# Designing a minibinder against a bacterial acetyltransferase

The target was a bacterial protein annotated as a predicted acetyltransferase, and the sequence used may represent only one domain of it.

Target sequence: MVTLKQYHSNSGITDNIEIIMEITYNFQVTPTVEQIIELYQNSGLPRPITDKARIQKIYDHSILIVTAWHDDRLVGISRSITDWAWSCYLADLAIHTDYQKFGIGKKLVQLTKEKVGEETMVLLLSVPTAMDYYPKIGFTKEDRAFTILREK

The binder was a helical miniprotein of 90 residues.

Starting design: NLLEKFMKAIPQIKSLDDVEMVYRLLLIKLKENKNMKEQGEKILKELMKKEKEAIKHYKKHHHDKKYLKKIKKELEEQKKKVEKEIKKQQ

The two are predicted to dock like this:
Amino acid sequence: MVTLKQYHSNSGITDNIEIIMEITYNFQVTPTVEQIIELYQNSGLPRPITDKARIQKIYDHSILIVTAWHDDRLVGISRSITDWAWSCYLADLAIHTDYQKFGIGKKLVQLTKEKVGEETMVLLLSVPTAMDYYPKIGFTKEDRAFTILREK
Amino acid sequence: NLLEKFMKAIPQIKSLDDVEMVYRLLLIKLKENKNMKEQGEKILKELMKKEKEAIKHYKKHHHDKKYLKKIKKELEEQKKKVEKEIKKQQ
């Protein structure tokens, strides 16, 4: 894991920001349903947050969770389904609105790709307002997607 | 000392995106700390001064009017949020 030096050295202002506010990242912690719902409420990601059992089921079956923390507050999450060998579907990327624009989303994606490895494709569906964001952080637009929509 | 940390960071601003980042950081710290009214006001004053300098520099050296309009709107929104949060300190 040598890529962290590359990102750390790209801006002098970044070093001063880290002195004021440190964000930590974790692969081993699954937040509580309450923490997840609070993050979703404050991120603008539309998920069925009034249905706690459904949120729990979603997280029970999501094999790769990467979290971002400011102190004890959950401020970011990437939730993925993966076989570790070929495919990774990055289903949720949620960043607390107050913590957007600090590169947390980019870091969560980077950590997800690093964790699943070079043999594994990372795929996501972008909301319309983020179509210009994902190419900037390394995604290639994919025109081969087909969906059957959720009915509930 | 949070005031000192911000006063070290503000001179390192190189872009209008950096200005927005520091506004957002100040807002986070104001929400965390109930006793920052005076420090917050001092930091905001210096940040606004740097913002004016950065806008002037951008206009002189760059011509992307679309970006400039967008970032000025975002900066005004963040500044208003910071001002509101400072008032809440008392």
């Amino acid at each position: 894991m040598v890529t962290l030096k590359q990102y750390h050295s790209n801006s002098g202002i970044t070093d001063n920001i880290e002195i004021i506010m440190e964000i930590t990242y974790n692969f081993q912690v699954t937040p509580t349903v309450e923490q997840i719902i609070e993050l979703y409420q404050n991120s603008g990601l539309p998920r069925p947050i009034t249905d706690k059992a459904r949120i729990q089921k979603i997280y029970d079956h999501s094999i790769l969770i990467v979290t971002a923390w400011h102190d004890d507050r959950l401020v970011g999450i990437s939730r993925s389904i993966t076989d570790w060998a070929w495919s990774c579907y990055l289903a949720d990327l949620a960043i607390h609105t107050d913590y957007q624009k600090f590169g947390i989303g980019k870091k969560l994606v980077q950590l997800t790709k690093e964790k699943v490895g070079e043999e594994t494709m990372v795929l996501l569906l972008s909301v319309p307002t983020a179509m210009d964001y994902y190419p900037k952080i390394g995604f290639t637009k994919e025109d081969r997607a087909f969906t059957i929509l959720r009915e509930k | 000392n949070l005031l000192e940390k911000f006063m070290k960071a503000i001179p390192q601003i190189k872009s209008l995106d950096d200005v927005e980042m520091v506004y957002r950081l100040l807002l986070i710290k104001l929400k965390e700390n109930k006793n920052m009214k005076e420090q917050g006001e001092k930091i905001l004053k210096e940040l606004m001064k740097k913002e004016k300098e950065a806008i002037k520099h951008y206009k002189k050296h760059h011509h992307d009017k679309k970006y400039l309009k967008k970032i000025k709107k975002e900066l005004e929104e963040q500044k208003k949020k910071v001002e509101k949060e400072i008032k809440k300190q008392q």

The site centred on a helical stretch of the target bearing Ile13, Asn16, Ile17, Ile20 and Met21, together with Tyr99 and Phe102. Around this largely hydrophobic patch lay the target's Glu22, His70, Asp71, Asp98 and Lys101. The starting binder covered it mainly with its first two helices.

Every structure and binding effect described here is a computational prediction, not a measurement. Each design was made from the running best and compared with it.

## 1. L25E and K31N

In the variant carrying L25E and K31N, the predicted interaction with the target was greatly weakened. Binder Leu25, in helix 2, had rested among the target's Ile17, Ile20, Met21 and Phe102, while binder Lys31 had formed a salt bridge with target Asp98. The variant could not be placed reliably on the target.

Burying a carboxylate among hydrophobic side chains is costly, and asparagine cannot form a salt bridge. Either mutation could have contributed. The starting design remained the running best.

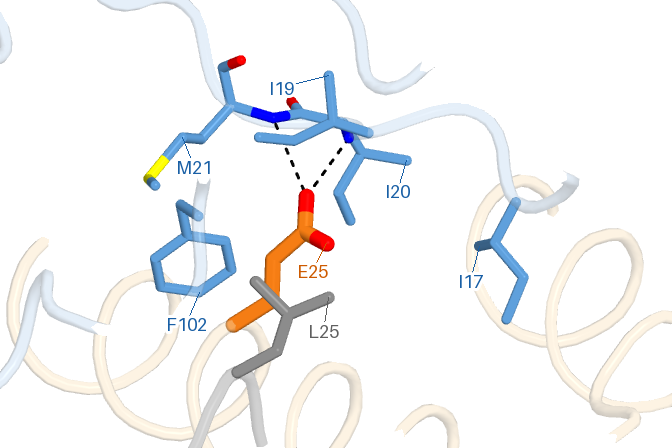
L25E beside target Ile17, Ile20, Met21 and Phe102, with the old side chain in gray, the new one in orange and target residues in blue. The close-ups each come from a single predicted structure, whose polar contacts are dashed; the text goes by what most predictions agree on, which may be fewer bonds.

## 2. D17E, M21L, L25M and E32L

Together, D17E, M21L, L25M and E32L were predicted to help binding. All lay in helix 2. Binder position 21 kept target Phe102 and exchanged Ile17 for Ile13 and Lys101. Met25 met the same hydrophobic residues as the leucine it replaced, and position 17 made no lasting contact before or after.

Binder Glu32 had hydrogen-bonded to target His70 but sat near the like-charged Asp71, whereas Leu32 only grazed both. Relief of that repulsion may have helped, though no mutation was isolated. Elsewhere, binder Lys5 gained a salt bridge to target Glu22, and binder Lys31 lost its bridge to Asp98. This design became the running best.

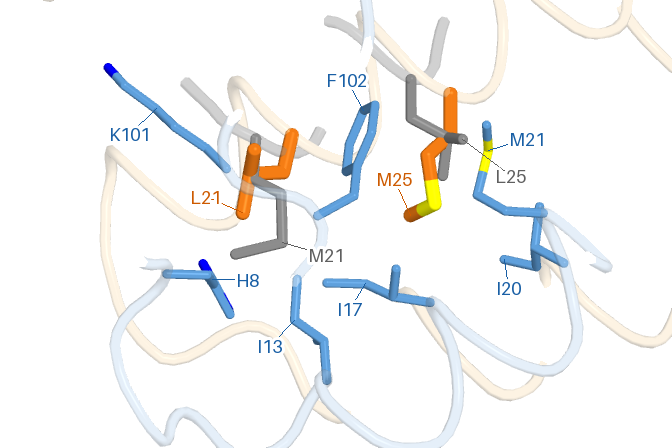
L25M and M21L with target Ile13, Ile17, Ile20, Met21, Lys101 and Phe102.

## 3. M25V

For M25V, the computed binding outlook was negative. Like methionine, valine touched the target's Ile17, Ile20, Met21 and Phe102, although neighbouring contacts rearranged, with binder Leu21 moving from Ile13 to Ile17.

Since position 25 kept its partners, its contacts alone did not explain the result. Valine branches at the beta carbon and suits a helix less well than methionine or leucine, which is one possible cause. The mutation was dropped.

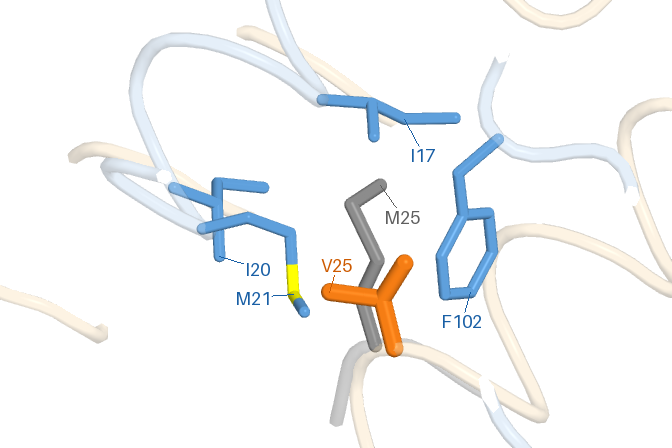
M25V with target Ile17, Ile20, Met21 and Phe102.

## 4. E41L

In the E41L variant, the modelled interaction was strengthened. Binder position 41 lay in helix 3, and neither glutamate nor leucine made steady contact with the target, so the interface offered no explanation. Leucine might have improved the binder's own packing. E41L joined the running best.

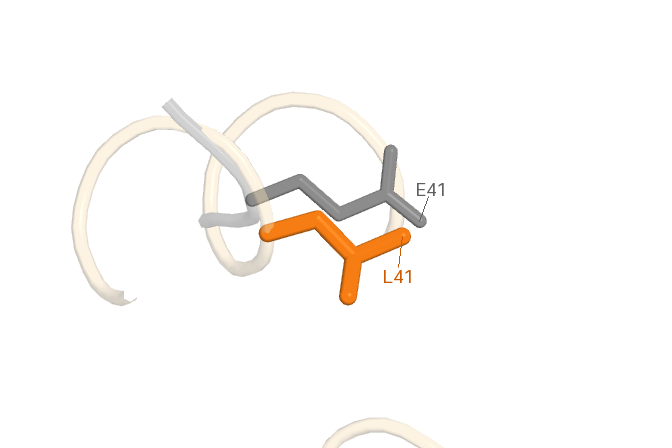
E41L, with no target residue near enough to be drawn.

## 5. K14E, V22L, R24D and I28F

The combination of K14E, V22L, R24D and I28F was expected to hurt binding. Binder Arg24 had hydrogen-bonded to the backbone of target Asp98 and Gln100 and lain against Phe102. The shorter Asp24, unable to donate such bonds, only brushed Lys101 and Phe102.

Binder Phe28 kept the isoleucine's contacts with target Met21, Tyr99 and Phe102 and added His70, while binder Lys29 lost its hydrogen bond to that histidine. Binder position 14, in a loop, shifted from target Gly12 to Ser11, and position 22 stayed marginal. Losing the arginine was a plausible cause, but it was not tested alone. None of these mutations was kept.

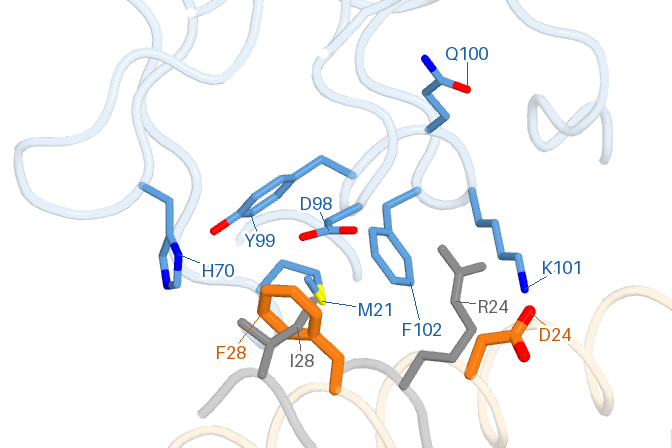
I28F and R24D with target Met21, His70, Asp98, Tyr99, Gln100, Lys101 and Phe102.

## 6. L2A, K5R, L21V and K29R

With L2A, K5R, L21V and K29R, the predicted outlook for binding was strongly negative, and no dependable pose emerged. In binder helix 1, Leu2 had grazed target Ile20, and Lys5 had lain on Ile19 and Ile20 while pairing with Glu22. In helix 2, Leu21 had touched target Ile13, Lys101 and Phe102, and Lys29 had hydrogen-bonded to His70 and the Ile20 backbone.

Arginine preserves lysine's charge but changes its shape, while alanine and valine offer less hydrophobic surface than leucine. These effects could not be separated, and the running best stood.

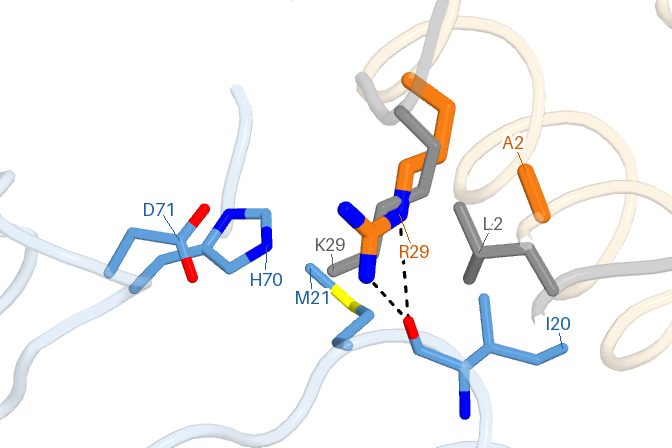
K29R and L2A with target Ile20, Met21, His70 and Asp71.

## 7. K31R

In the K31R variant, the computed interaction was weakened. By this stage binder Lys31, in helix 2, had no steady partner on the target, and arginine found none either. The contacts did not account for the decline, and lysine was retained.

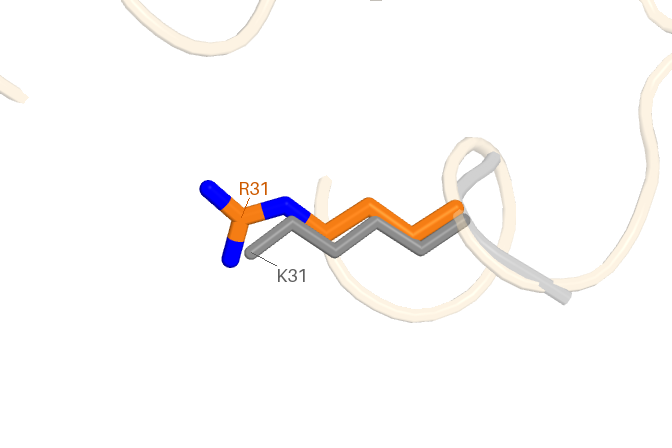
K31R, with no target residue within drawing range.

## 8. A9V

The A9V change was predicted to hurt binding badly. Binder Ala9, in helix 1, had sat against target Asn16. Valine kept that contact and also reached Ile20.

An added hydrophobic contact was therefore no guarantee of improvement. The likely reading was that the helices met too closely here to accommodate a bigger side chain comfortably. Alanine stayed.

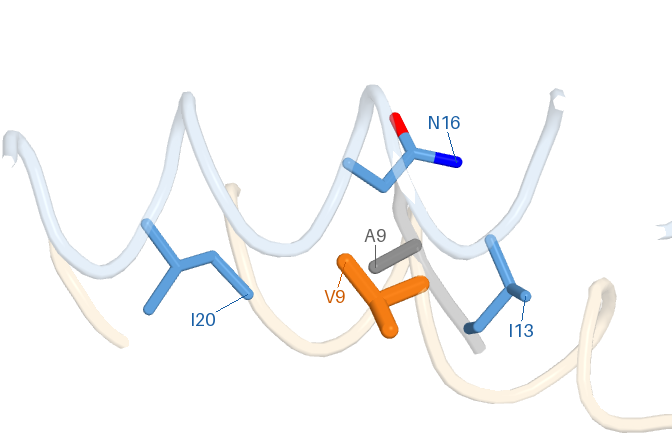
A9V with target Ile13, Asn16 and Ile20.

## 9. E17T

The modelled binding outlook for E17T was strongly negative. Neither residue at this helix 2 position held a steady contact with the target, so the contacts left the result unexplained. Threonine removed a negative charge and is a poorer helix former than glutamate, either of which might have mattered. Glu17 was retained.

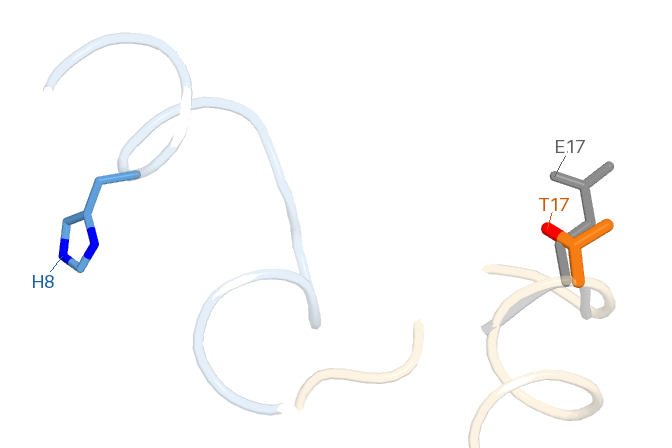
E17T with target His8.

## 10. M25A and L32A

In the variant with M25A and L32A, the predicted interaction was strengthened. Binder Ala25 kept only target Phe102, giving up the methionine's contacts with Ile17, Ile20 and Met21. Binder Leu32 had rested on target His70, whereas Ala32 lightly touched His70 and Asp71.

Other binder residues gained contacts: Gln12 with target Ile13, Leu21 with Ile17, and Lys29 with the Met21 backbone through a hydrogen bond. Small, helix-favoring side chains may have let the binder settle more snugly. That would also fit the poorer prediction for beta-branched Val25, although neither alanine could be credited alone. Both entered the running best.

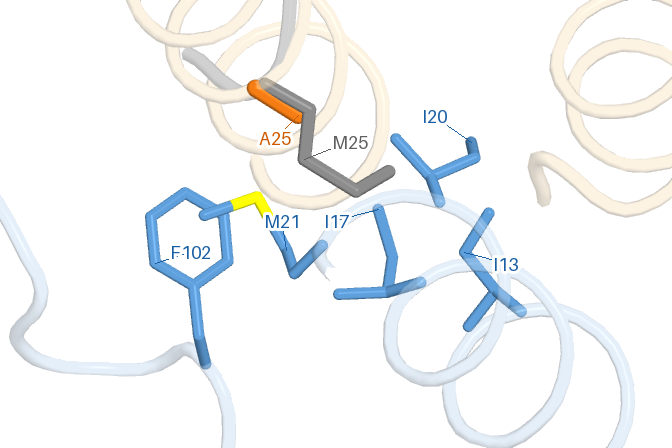
M25A with target Ile13, Ile17, Ile20, Met21 and Phe102.

## 11. F6L

The F6L change was expected to hurt binding severely. The ring of binder Phe6, in helix 1, had lain against target Ile20, which leucine scarcely reached. The pose shifted: binder Leu2 moved onto target Ile20 and Met21, while binder Lys5, Ala9 and Gln12 lost contacts with Ile19, Asn16 and Gly12, respectively.

Hydrophobicity alone seemed insufficient here, and the broad ring probably helped to seat helix 1. Phe6 was kept.

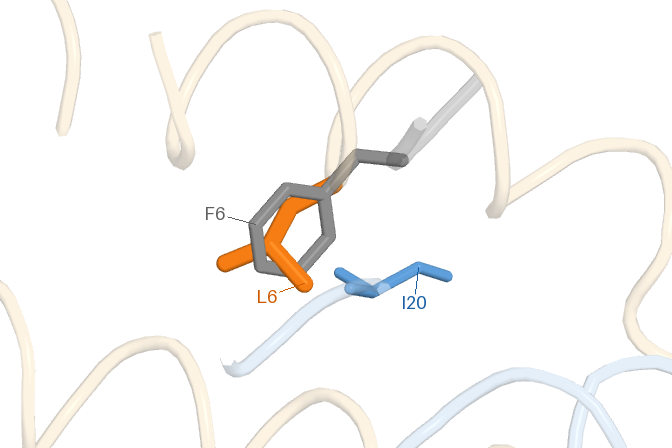
F6L with target Ile20.

## 12. A9W

For A9W, the computed binding outlook was strongly negative. Where binder Ala9 had touched target Asn16, tryptophan spread across Ile13, Ile17 and Ile20 and hydrogen-bonded to the Ile13 backbone.

Meanwhile binder Gln12 lost its packing against target Ile13, and binder Lys29 lost its packing against Ile20 and its bond to the Met21 backbone, though each found another polar partner. As with valine, extra bulk appeared to disturb a close fit. The mutation was discarded.

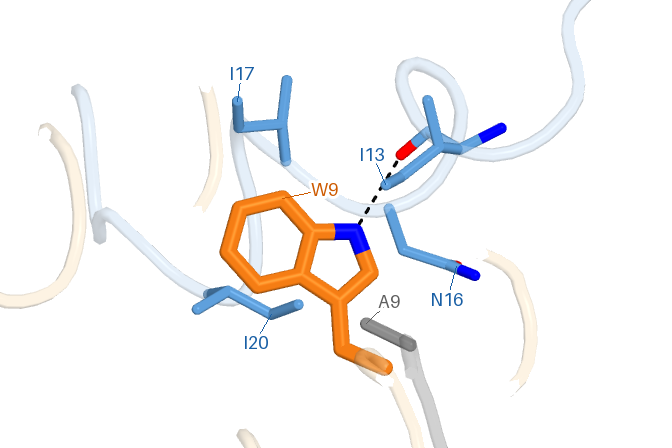
A9W with target Ile13, Asn16, Ile17 and Ile20.

## 13. F6L and A9V

With F6L and A9V combined, the modelled interaction was greatly weakened. Binder Leu6 again made only glancing contact with target Ile20, and Val9 touched Ile13 instead of Asn16. Binder Lys5 lost target Ile19, and Gln12 traded its packing on Gly12 and Ile13 for a hydrogen bond to Asn16.

Each mutation had fared poorly alone, and enlarging one side chain evidently did not compensate for shrinking the other. The running best was unchanged.

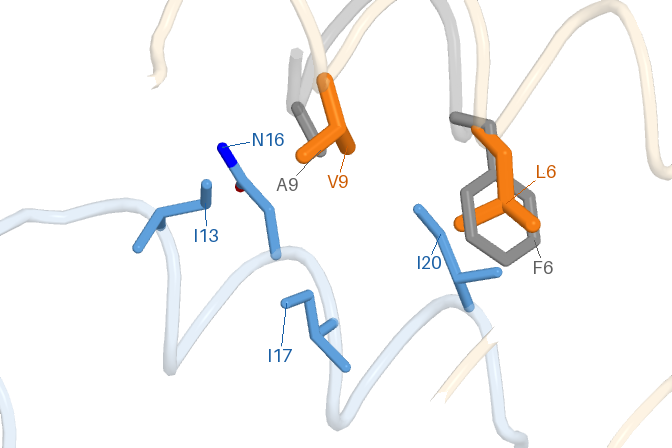
A9V and F6L with target Ile13, Asn16, Ile17 and Ile20.

## 14. L2K

The L2K change was predicted to hurt binding considerably. Binder Leu2 had only skimmed target Ile20, and lysine made no steady contact. Further away, binder Ala25 lost target Phe102, Gln12 lost Gly12, and Lys29 lost its bond to the Met21 backbone.

So light a contact hardly explained so large an effect. Leucine may have helped to hold the binder's helices in place, and it was retained.

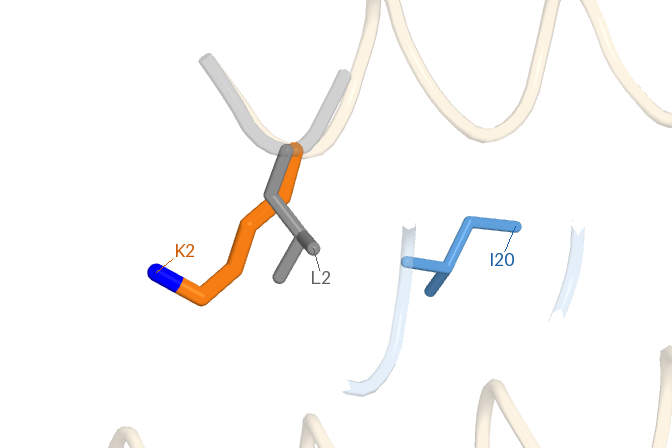
L2K with target Ile20.

## 15. F6L, A9L, Q12K and L21H

The predicted outlook for F6L, A9L, Q12K and L21H together was strongly negative, with no trustworthy pose. The original binder residues had covered much of the site: Phe6 on target Ile20, Ala9 on Asn16, Gln12 on Gly12 and Ile13, and Leu21 on Ile17, Lys101 and Phe102.

The design repeated the unfavorable F6L, enlarged position 9 again, added a charge at 12 and put a polar ring against hydrophobic residues at 21. Their separate contributions were unknown, and none was carried forward.

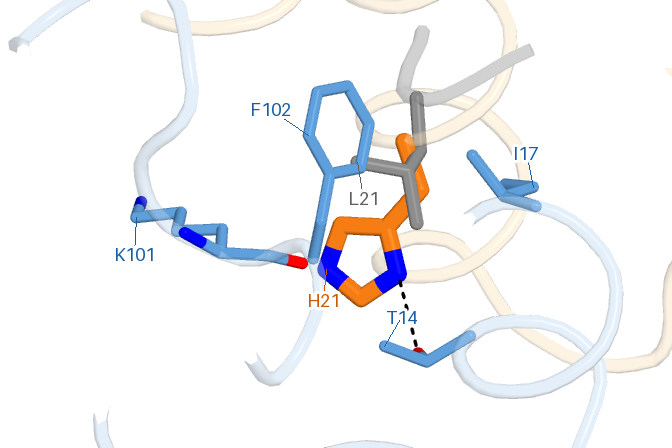
L21H with target Thr14, Ile17, Lys101 and Phe102.

## 16. I28R and A32E

In the variant with I28R and A32E, the computed interaction was weakened. Binder Ile28 had nestled among target Met21, Tyr99 and Phe102. Arginine lost Phe102 but hydrogen-bonded to Tyr99 and the Asp98 backbone. Binder Arg24 lost its own bond to that backbone and approached the like-charged target Lys101.

Binder Glu32 made no steady contact where alanine had grazed target His70 and Asp71. The new polar bonds apparently did not repay these losses, though neither mutation was tested alone. Both were dropped.

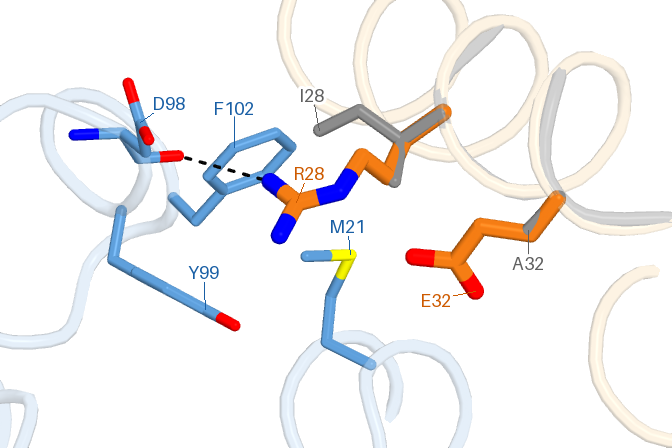
I28R and A32E with target Met21, Asp98, Tyr99 and Phe102, the old binder laid onto the new pose.

## The overall best design

Design 10 was the overall best, with a confidently modelled interface and far better predicted binding than the start. Its net mutations were D17E, M21L, L25A, E32A and E41L.

Final design: NLLEKFMKAIPQIKSLEDVELVYRALLIKLKANKNMKEQGLKILKELMKKEKEAIKHYKKHHHDKKYLKKIKKELEEQKKKVEKEIKKQQ

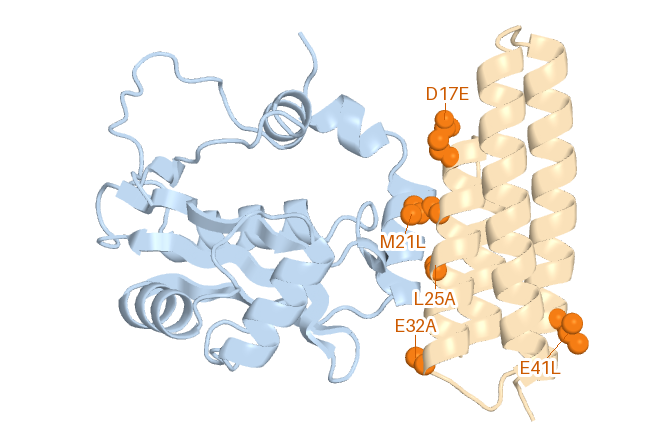
The final complex, with the target in pale blue, the binder in pale orange and side chains that differ from the start as orange spheres.

## What the target wants from a binder

In binder helix 1, the predictions favored an aromatic Phe6 against target Ile20 and a small Ala9 against Asn16, with Leu2 kept hydrophobic. The best design also placed Lys5 on target Ile19 and Ile20 with a salt bridge to Glu22, and Gln12 on Gly12 and Ile13.

In helix 2, they favored hydrophobic Leu21 and Ile28 around target Phe102, with small, helix-forming alanines at 25 and 32. Binder Arg24 donated hydrogen bonds to the backbone of target Asp98 and Gln100, and Lys29 to His70 and the backbone of Ile20 and Met21. Support for these choices came from combined mutations and was less direct. Without steady target contacts, binder Glu17, Lys31 and Leu41 were each preferred to the alternative in a single-mutation comparison.

The predictions argued against bulk at binder position 9, leucine at 6, lysine at 2, threonine at 17 and valine at 25. More tentatively, they disfavored charge at 25 or 28 and acidic side chains at 24 or 32. Overall, they favored a close fit to the hydrophobic patch over simply adding contacts.